# Residue swaps in a minibinder against a YCII-related domain-containing protein

The target is a YCII-related domain-containing protein.

Target sequence: MTSEEHIEGLEGWFQPWNEHDLAARPLLKIGGTYTIYTGRLTEGEVATLGRLLLGLPGARPGSMGFFSDSSGDPCLEASFEPSGITIEGQASSEQWTAWDIAFRTAVEKAKLPRFPA

Starting binder: SRRELFRKARKIVNKQIKKVAKEYGLSEDEAVIIAAMFPVKLIKQGGVDLEGLKDEAREFVKNYVASQ

In silico complex, binder last:
């Protein structure tokens, strides 16, 4: 019982779809999921999660896209999925780090449930 | 496949929600939030029925507006 309590911090919350994507240069290839059991979120929690996503670094008005590449397209895009919150695209290390930290901080402040709690 | 069905439904719903939200005078940010809430509703229902999906999305926006 409780051996999970010895796995402090759950540093593996973000699950990259491809283990080598975050090693790519000069831009990181981002593709992965912050696991969260979206099926158990209340409507209020989903709305809260949506609002905090809209406030993250590089947020583009009226979209779940973040930052802009040289073509004017979003560098990163987020989506609600059954598996959690997905984030996909290409970004500099600075952009990705800022976004990831801000997202984790915002979710912690909102006390939203994470996998598997 | 199930994944293809869910992706197709999401495209239809997102387009419909943006359209209907505009009809109700909602902001683009509000439309994005509503569009994020709808897939979670489908997940909780345990499935997707493409027939009537546009009408369902329209009712979802209408109910959102009414609850403000």
């Amino acid at each position: 019982m409780t051996s999970e309590e010895h796995i402090e911090g759950l540093e593996g919350w973000f699950q990259p779809w491809n283990e080598h994507d975050l090693a790519a240069r000069p831009l990181l290839k981002i593709g992965g999921t912050y696991t969260i059991y979206t099926g158990r979120l209340t409507e209020g929690e989903v709305a809260t999660l949506g609002r905090l996503l809209l406030g993250l670094p590089g947020a583009r008005p009226g979209s779940m896209g973040f930052f802009s590449d040289s073509s004017g397209d979003p560098c990163l895009e987020a989506s609600f999925e059954p598996s959690g919150i997905t984030i996909e695209g290409q970004a500099s290390s600075e952009q990705w780090t800022a976004w990831d930290i801000a997202f984790r901080t915002a979710v912690e402040k909102a006390k939203l449930p994470r996998f598997p709690a | 496949s199930r994944r293809e069905l869910f992706r197709k439904a999401r495209k239809i719903v997102n387009k419909q929600i943006k359209k209907v939200a505009k009809e109700y005078g909602l902001s683009e940010d509000e439309a994005v939030i509503i569009a994020a809430m709808f897939p979670v509703k489908l997940i909780k229902q345990g499935g997707v029925d493409l027939e009537g999906l546009k009408d369902e999305a329209r009712e979802f926006v209408k109910n959102y507006v009414a609850s403000q």

All structures and outcomes here are computed rather than measured, so real binding may differ.

## Mutant 1: I33→W/M37→L/K44→F

Three swaps put hydrophobic side chains, two of them aromatic, on the binder's second helix. The starting binder has no reliable placement on the target, so the old contacts are unknown. The mutant is predicted to be deleterious and is dropped. It cannot be placed either, leaving the result unexplained.

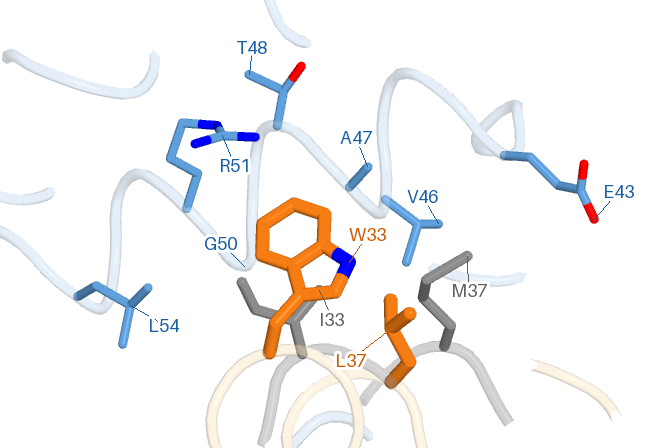
I33→W/M37→L near target E43, A47 and R51, with old side chains gray, new ones orange and target residues blue. Here and below, any dashes link polar atoms that lie close in one sampled model; the discussion ignores those that don't recur across predictions.

## Mutant 2: R10→H/V40→M

Binder R10 sits on the first helix and V40 on the second, neither with known partners. Swapping them is predicted to be neutral. The binding geometry remains uncertain, and the starting binder stays the parent sequence.

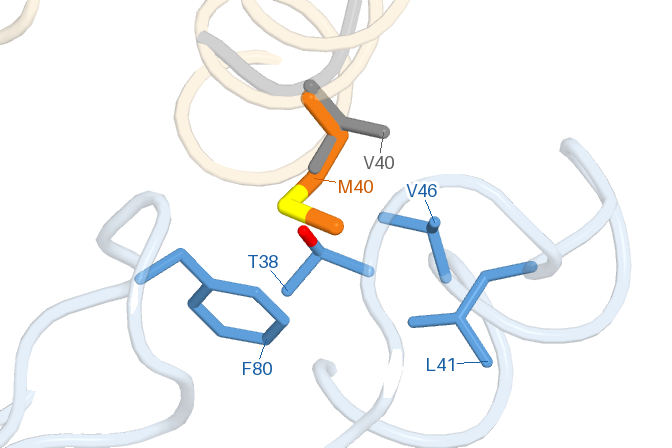
V40→M beside target T38, L41, V46 and F80.

## Mutant 3: R2→L/I33→V/M37→L

Still without known contacts, the binder loses a charge on its first helix and shortens two side chains on its second. This is predicted to be strongly beneficial, giving a new parent sequence.

A defined complex appears: V33 rests against target A47 and R51, and L37 against target E43 and V46, while L2 has no consistent partner. Compact side chains may let the helices approach closely, though no swap is tested alone.

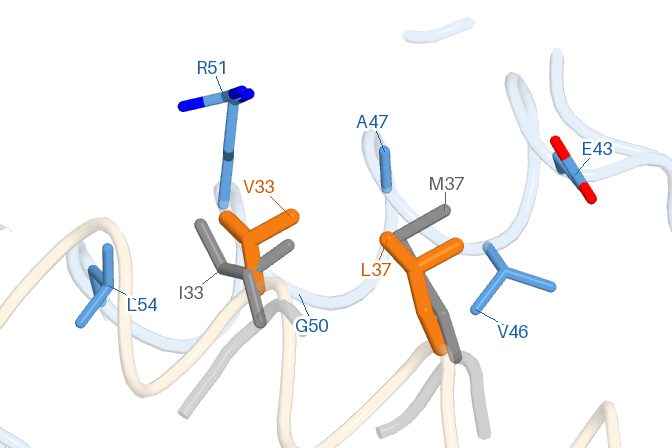
I33→V/M37→L facing target E43, V46, A47 and R51.

## Mutant 4: L2→F/E28→K/V32→L

On the second helix, E28 touches target P61 and G62, and V32 meets target L54, G62, S63 and M64; binder L2 lacks a partner. The swaps are predicted to destabilize the complex greatly and are discarded.

F2 stays unengaged, K28 keeps the same neighbors, and L32 loses target G62. These modest changes hardly explain the loss, though charge reversal or leucine's shape may contribute.

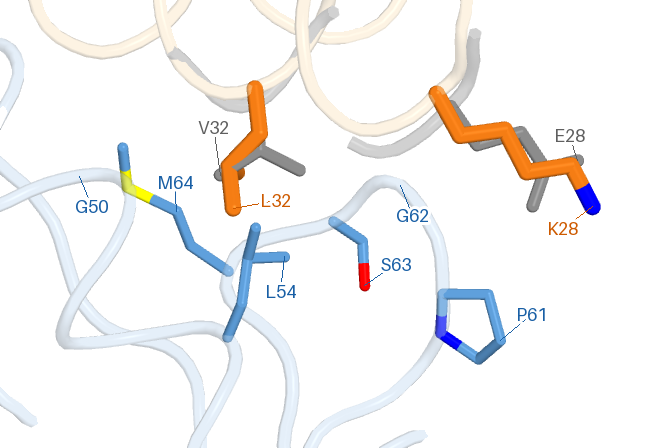
E28→K/V32→L near target L54 and the P61–M64 loop.

## Mutant 5: R10→N/V32→M

Binder R10 forms a salt bridge with target E77 and touches S79, while binder V32 lies between target L54 and the G62–M64 loop. This pair of swaps is predicted to stabilize the complex and is carried forward.

N10 gives up the bridge, keeps target S79 and hydrogen-bonds to the backbone of target F80. M32 adds target L53 to valine's contacts, plausibly because its flexible, unbranched chain reaches farther. Binder N14 also gains target M64, while a few other contacts come and go.

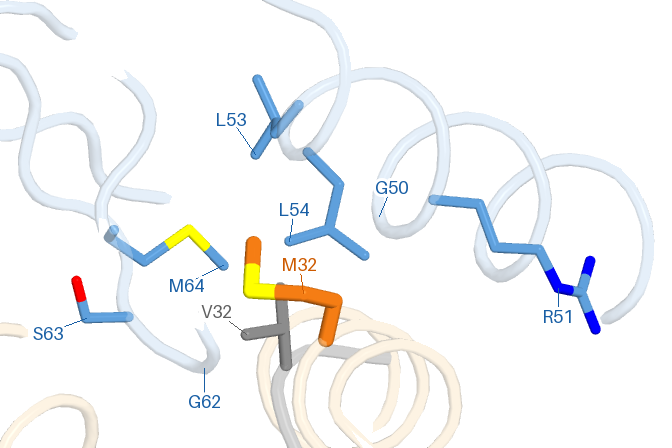
V32→M among target L53, L54, G62, S63 and M64.

## Mutant 6: V33→L/G47→K

Binder V33 leans on target A47 and R51, whereas binder G47 occupies a loop with no lasting target contact. The combination is predicted to be strongly deleterious and is not kept.

K47 finds no partner. L33 and binder D29 both lose target R51, and other nearby contacts slip, suggesting that leucine wedges the helices apart. Losing a flexible loop glycine could also matter.

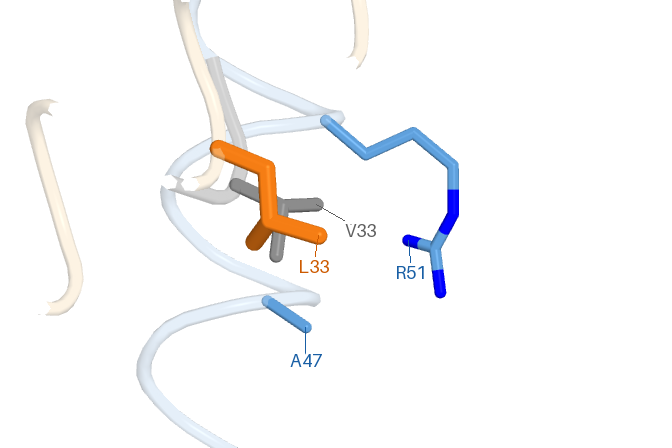
V33→L opposite target A47 and R51.

## Mutant 7: R7→K/D29→E

Both swaps preserve charge. First-helix R7 lies against target W17, and second-helix D29 forms a salt bridge with target R51. The mutant is predicted to be beneficial and becomes the parent sequence.

K7 now forms a salt bridge with target E88, E29 touches target R51 without one, and binder V40 picks up target F80. The new charge pair may be better placed than the old.

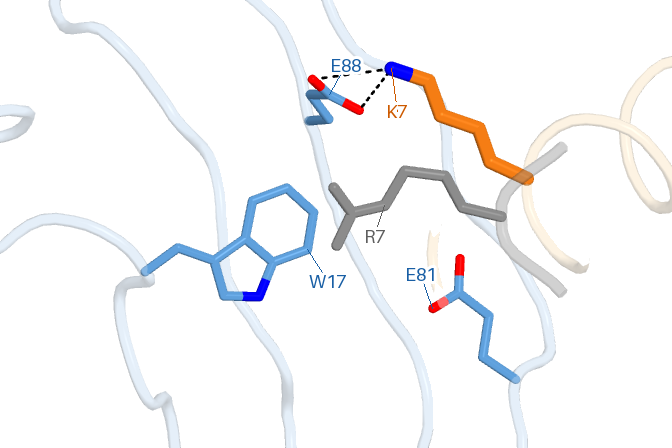
R7→K with target W17, E81 and E88.

## Mutant 8: N10→E/L37→M

Binder N10 touches target S79 and bonds to the F80 backbone; binder L37 covers target E43 and V46. These swaps are predicted to destabilize the complex severely, so the parent sequence stands.

The binder can no longer be placed reliably. Glutamate cannot donate a hydrogen bond as asparagine does, and target E77 and E81 may repel it, but restoring methionine could share the blame.

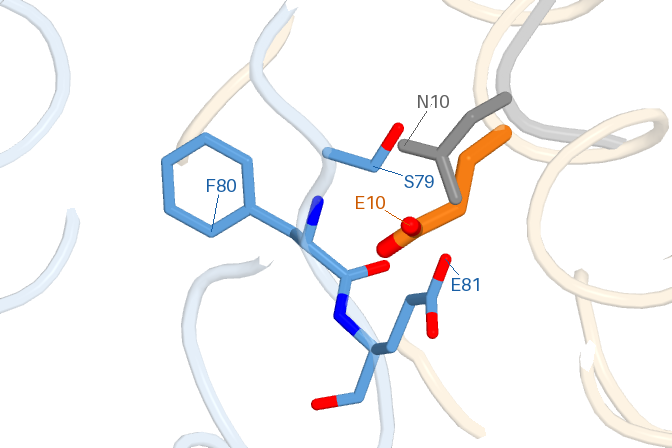
N10→E laid onto the parent sequence's pose, near target S79, F80 and E81.

## Mutant 9: N10→R/M32→T

Arginine returns in place of the backbone-bonding N10, and threonine replaces M32, which spans target L53, L54 and the G62–M64 loop. The change is predicted to be deleterious and is set aside.

R10 forms salt bridges with target E77 and E88, but T32 offers only a hydrogen bond to the target G62 backbone. The added polar contacts apparently cannot repay the lost packing and the bond to target F80.

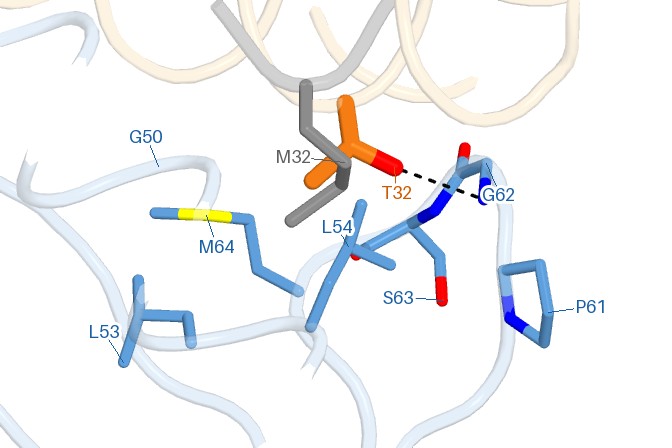
M32→T beside target L53, L54, G62 and M64.

## Mutant 10: F6→R/N14→R

On the first helix, F6 contacts target P82 and N14 contacts target M64. Arginines at both sites are predicted to destabilize the complex and are not retained.

Both old contacts survive, R6 adds a salt bridge to target E81, and R14 bonds to the target A78 backbone. Those gains do not explain the outcome; perhaps immobilizing and dehydrating two long, charged side chains costs too much.

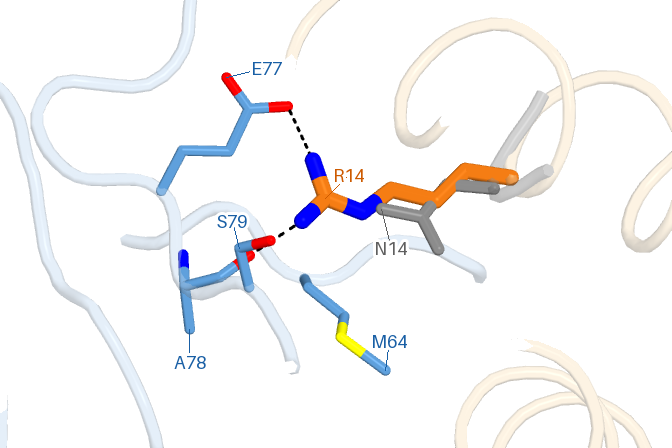
N14→R near target M64, E77, A78 and S79.

## Mutant 11: K7→G/K44→E

Binder K7 pairs with target E88, while K44, late in the second helix, touches target G39 and bonds to the L41 backbone. Replacing both lysines is predicted to be highly deleterious, so they stay.

G7 merely grazes target E81, E44 disengages, and binder V40 loses target T38 and F80. Two polar anchors have probably gone at once, and glycine may also weaken the helix.

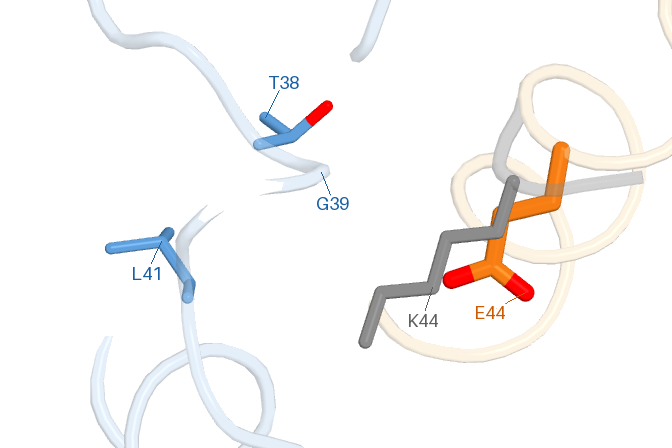
K44→E beside target T38, G39 and L41.

## Mutant 12: E29→D/K44→Q

Binder E29, against target R51, is shortened, and binder K44, at target G39 and L41, loses its charge. The result is predicted to be deleterious, leaving the parent sequence unchanged.

Both positions keep their partners, and Q44 adds a bond to the backbone of target T38, though binder V40 loses that residue. The cause is unclear, but positive charge may suit the backbone carbonyls here.

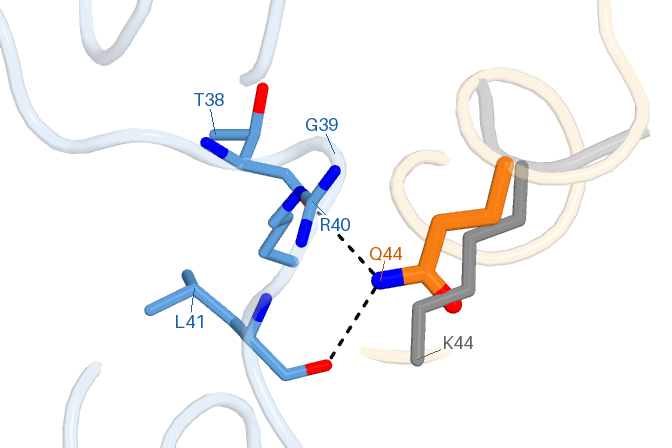
K44→Q with target T38, G39, R40 and L41.

## Mutant 13: R3→I/N10→H/A35→F

First-helix R3 touches target W17, N10 engages target S79 and F80, and second-helix A35 just brushes target M64 and F80. The trio of swaps is predicted to destabilize the complex sharply and is dropped.

The binder docks differently: I3 moves to target A47, G50 and R51, H10 bonds to the target T38 and L41 backbones, and F35 meets target P82 and S83. Phenylalanine may be too large for the earlier arrangement.

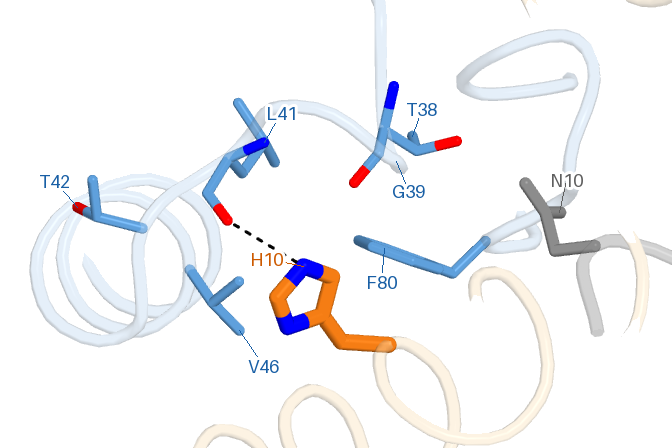
N10→H near target T38, L41, V46 and F80, with the old binder laid onto the new pose.

## Mutant 14: N10→L/N14→L

Leucines replace binder N10, at target S79 and F80, and binder N14, at target M64. They are predicted to be deleterious and are discarded.

L14 still reaches target M64, but L10 only skims its neighbors. Leucine's side chain cannot hydrogen-bond to the target strand, a likely reason for the loss.

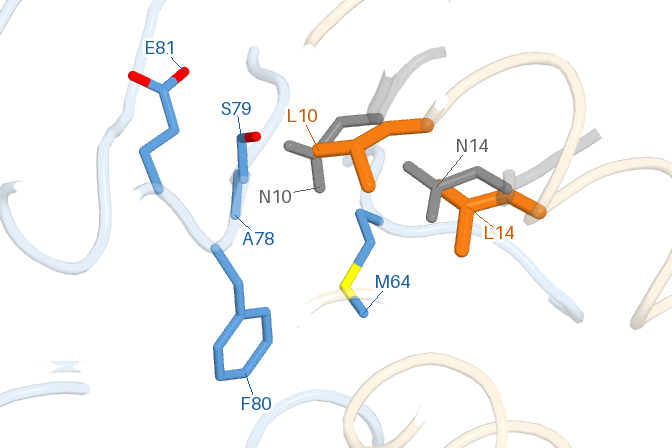
N10→L/N14→L along target M64, S79 and F80.

## Mutant 15: A36→T/V40→W/I43→V

These second-helix residues surround target F80. A36 also touches target V46, V40 meets target T38 and V46, and I43 meets target E81 and P82. The mutant is predicted to be strongly deleterious and is not adopted.

T36 bonds to the target V46 backbone, W40 spreads over target L41–E43 and bonds to the T38 and L41 backbones, and V43 adds target T38. However, binder K44 loses its hold, possibly crowded out by tryptophan. More contacts need not mean a better fit.

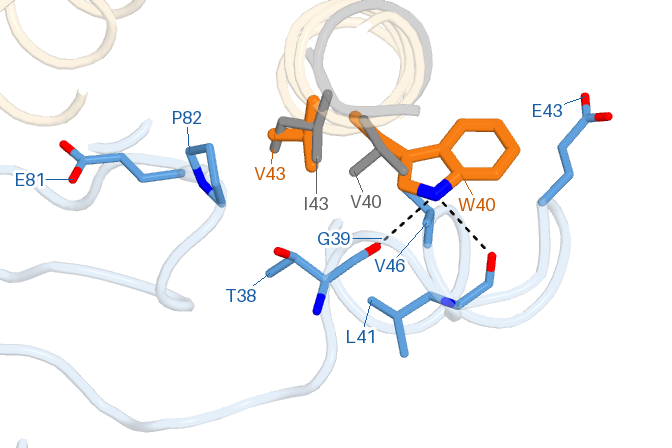
V40→W/I43→V among target T38, L41, V46, E81 and P82.

## Mutant 16: A36→F/K44→H

Binder A36 tucks against target V46 and F80, and binder K44 holds target G39 and L41. The swaps are predicted to destabilize the complex greatly and are rejected. No dependable binding geometry remains, so the cause is uncertain, but a phenyl ring may not fit alanine's space.

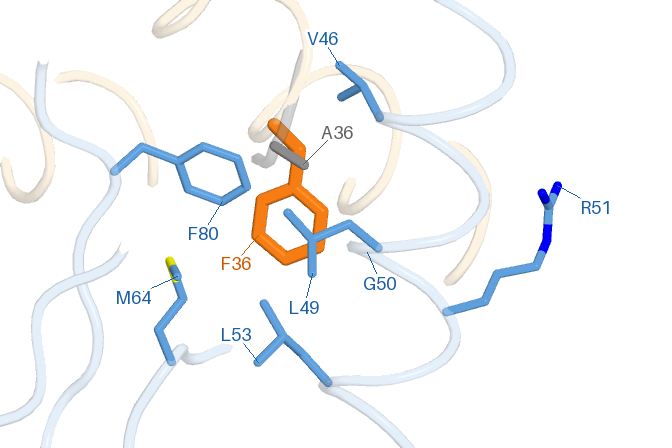
A36→F amid target V46, G50, L53, M64 and F80.

## The resulting binder and what this target wants

Mutant 7 is the best design overall, carrying R2→L/R7→K/R10→N/D29→E/V32→M/I33→V/M37→L. Together these swaps are predicted to be strongly beneficial relative to the start, and the interface is modelled with confidence.

Final binder: SLRELFKKANKIVNKQIKKVAKEYGLSEEEAMVIAALFPVKLIKQGGVDLEGLKDEAREFVKNYVASQ

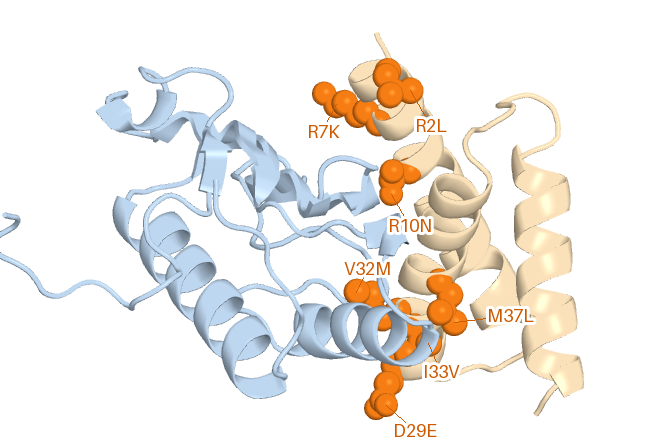
The final complex, with the target pale blue, the binder pale orange and side chains that differ from the start as orange spheres.

The predictions favor a closely fitted hydrophobic face on the binder's second helix. Flexible M32 reaches target L53, L54 and the G62–M64 loop. Small V33 and A36, with medium-sized L37, lie along the target helix from E43 to R51, while aliphatic V40 and I43 flank target F80.

Around this face, they favor specific polar anchors: an amide at binder position 10 for the target F80 backbone, lysine at 7 for target E88, and lysine at 44 for the target L41 backbone.

They disfavor extra bulk at binder positions 33, 35, 36 and 40, a short polar residue at 32, acidic residues at 10 or 44, and arginines together at 6 and 14. Because every mutant combines swaps, each positional preference remains an inference.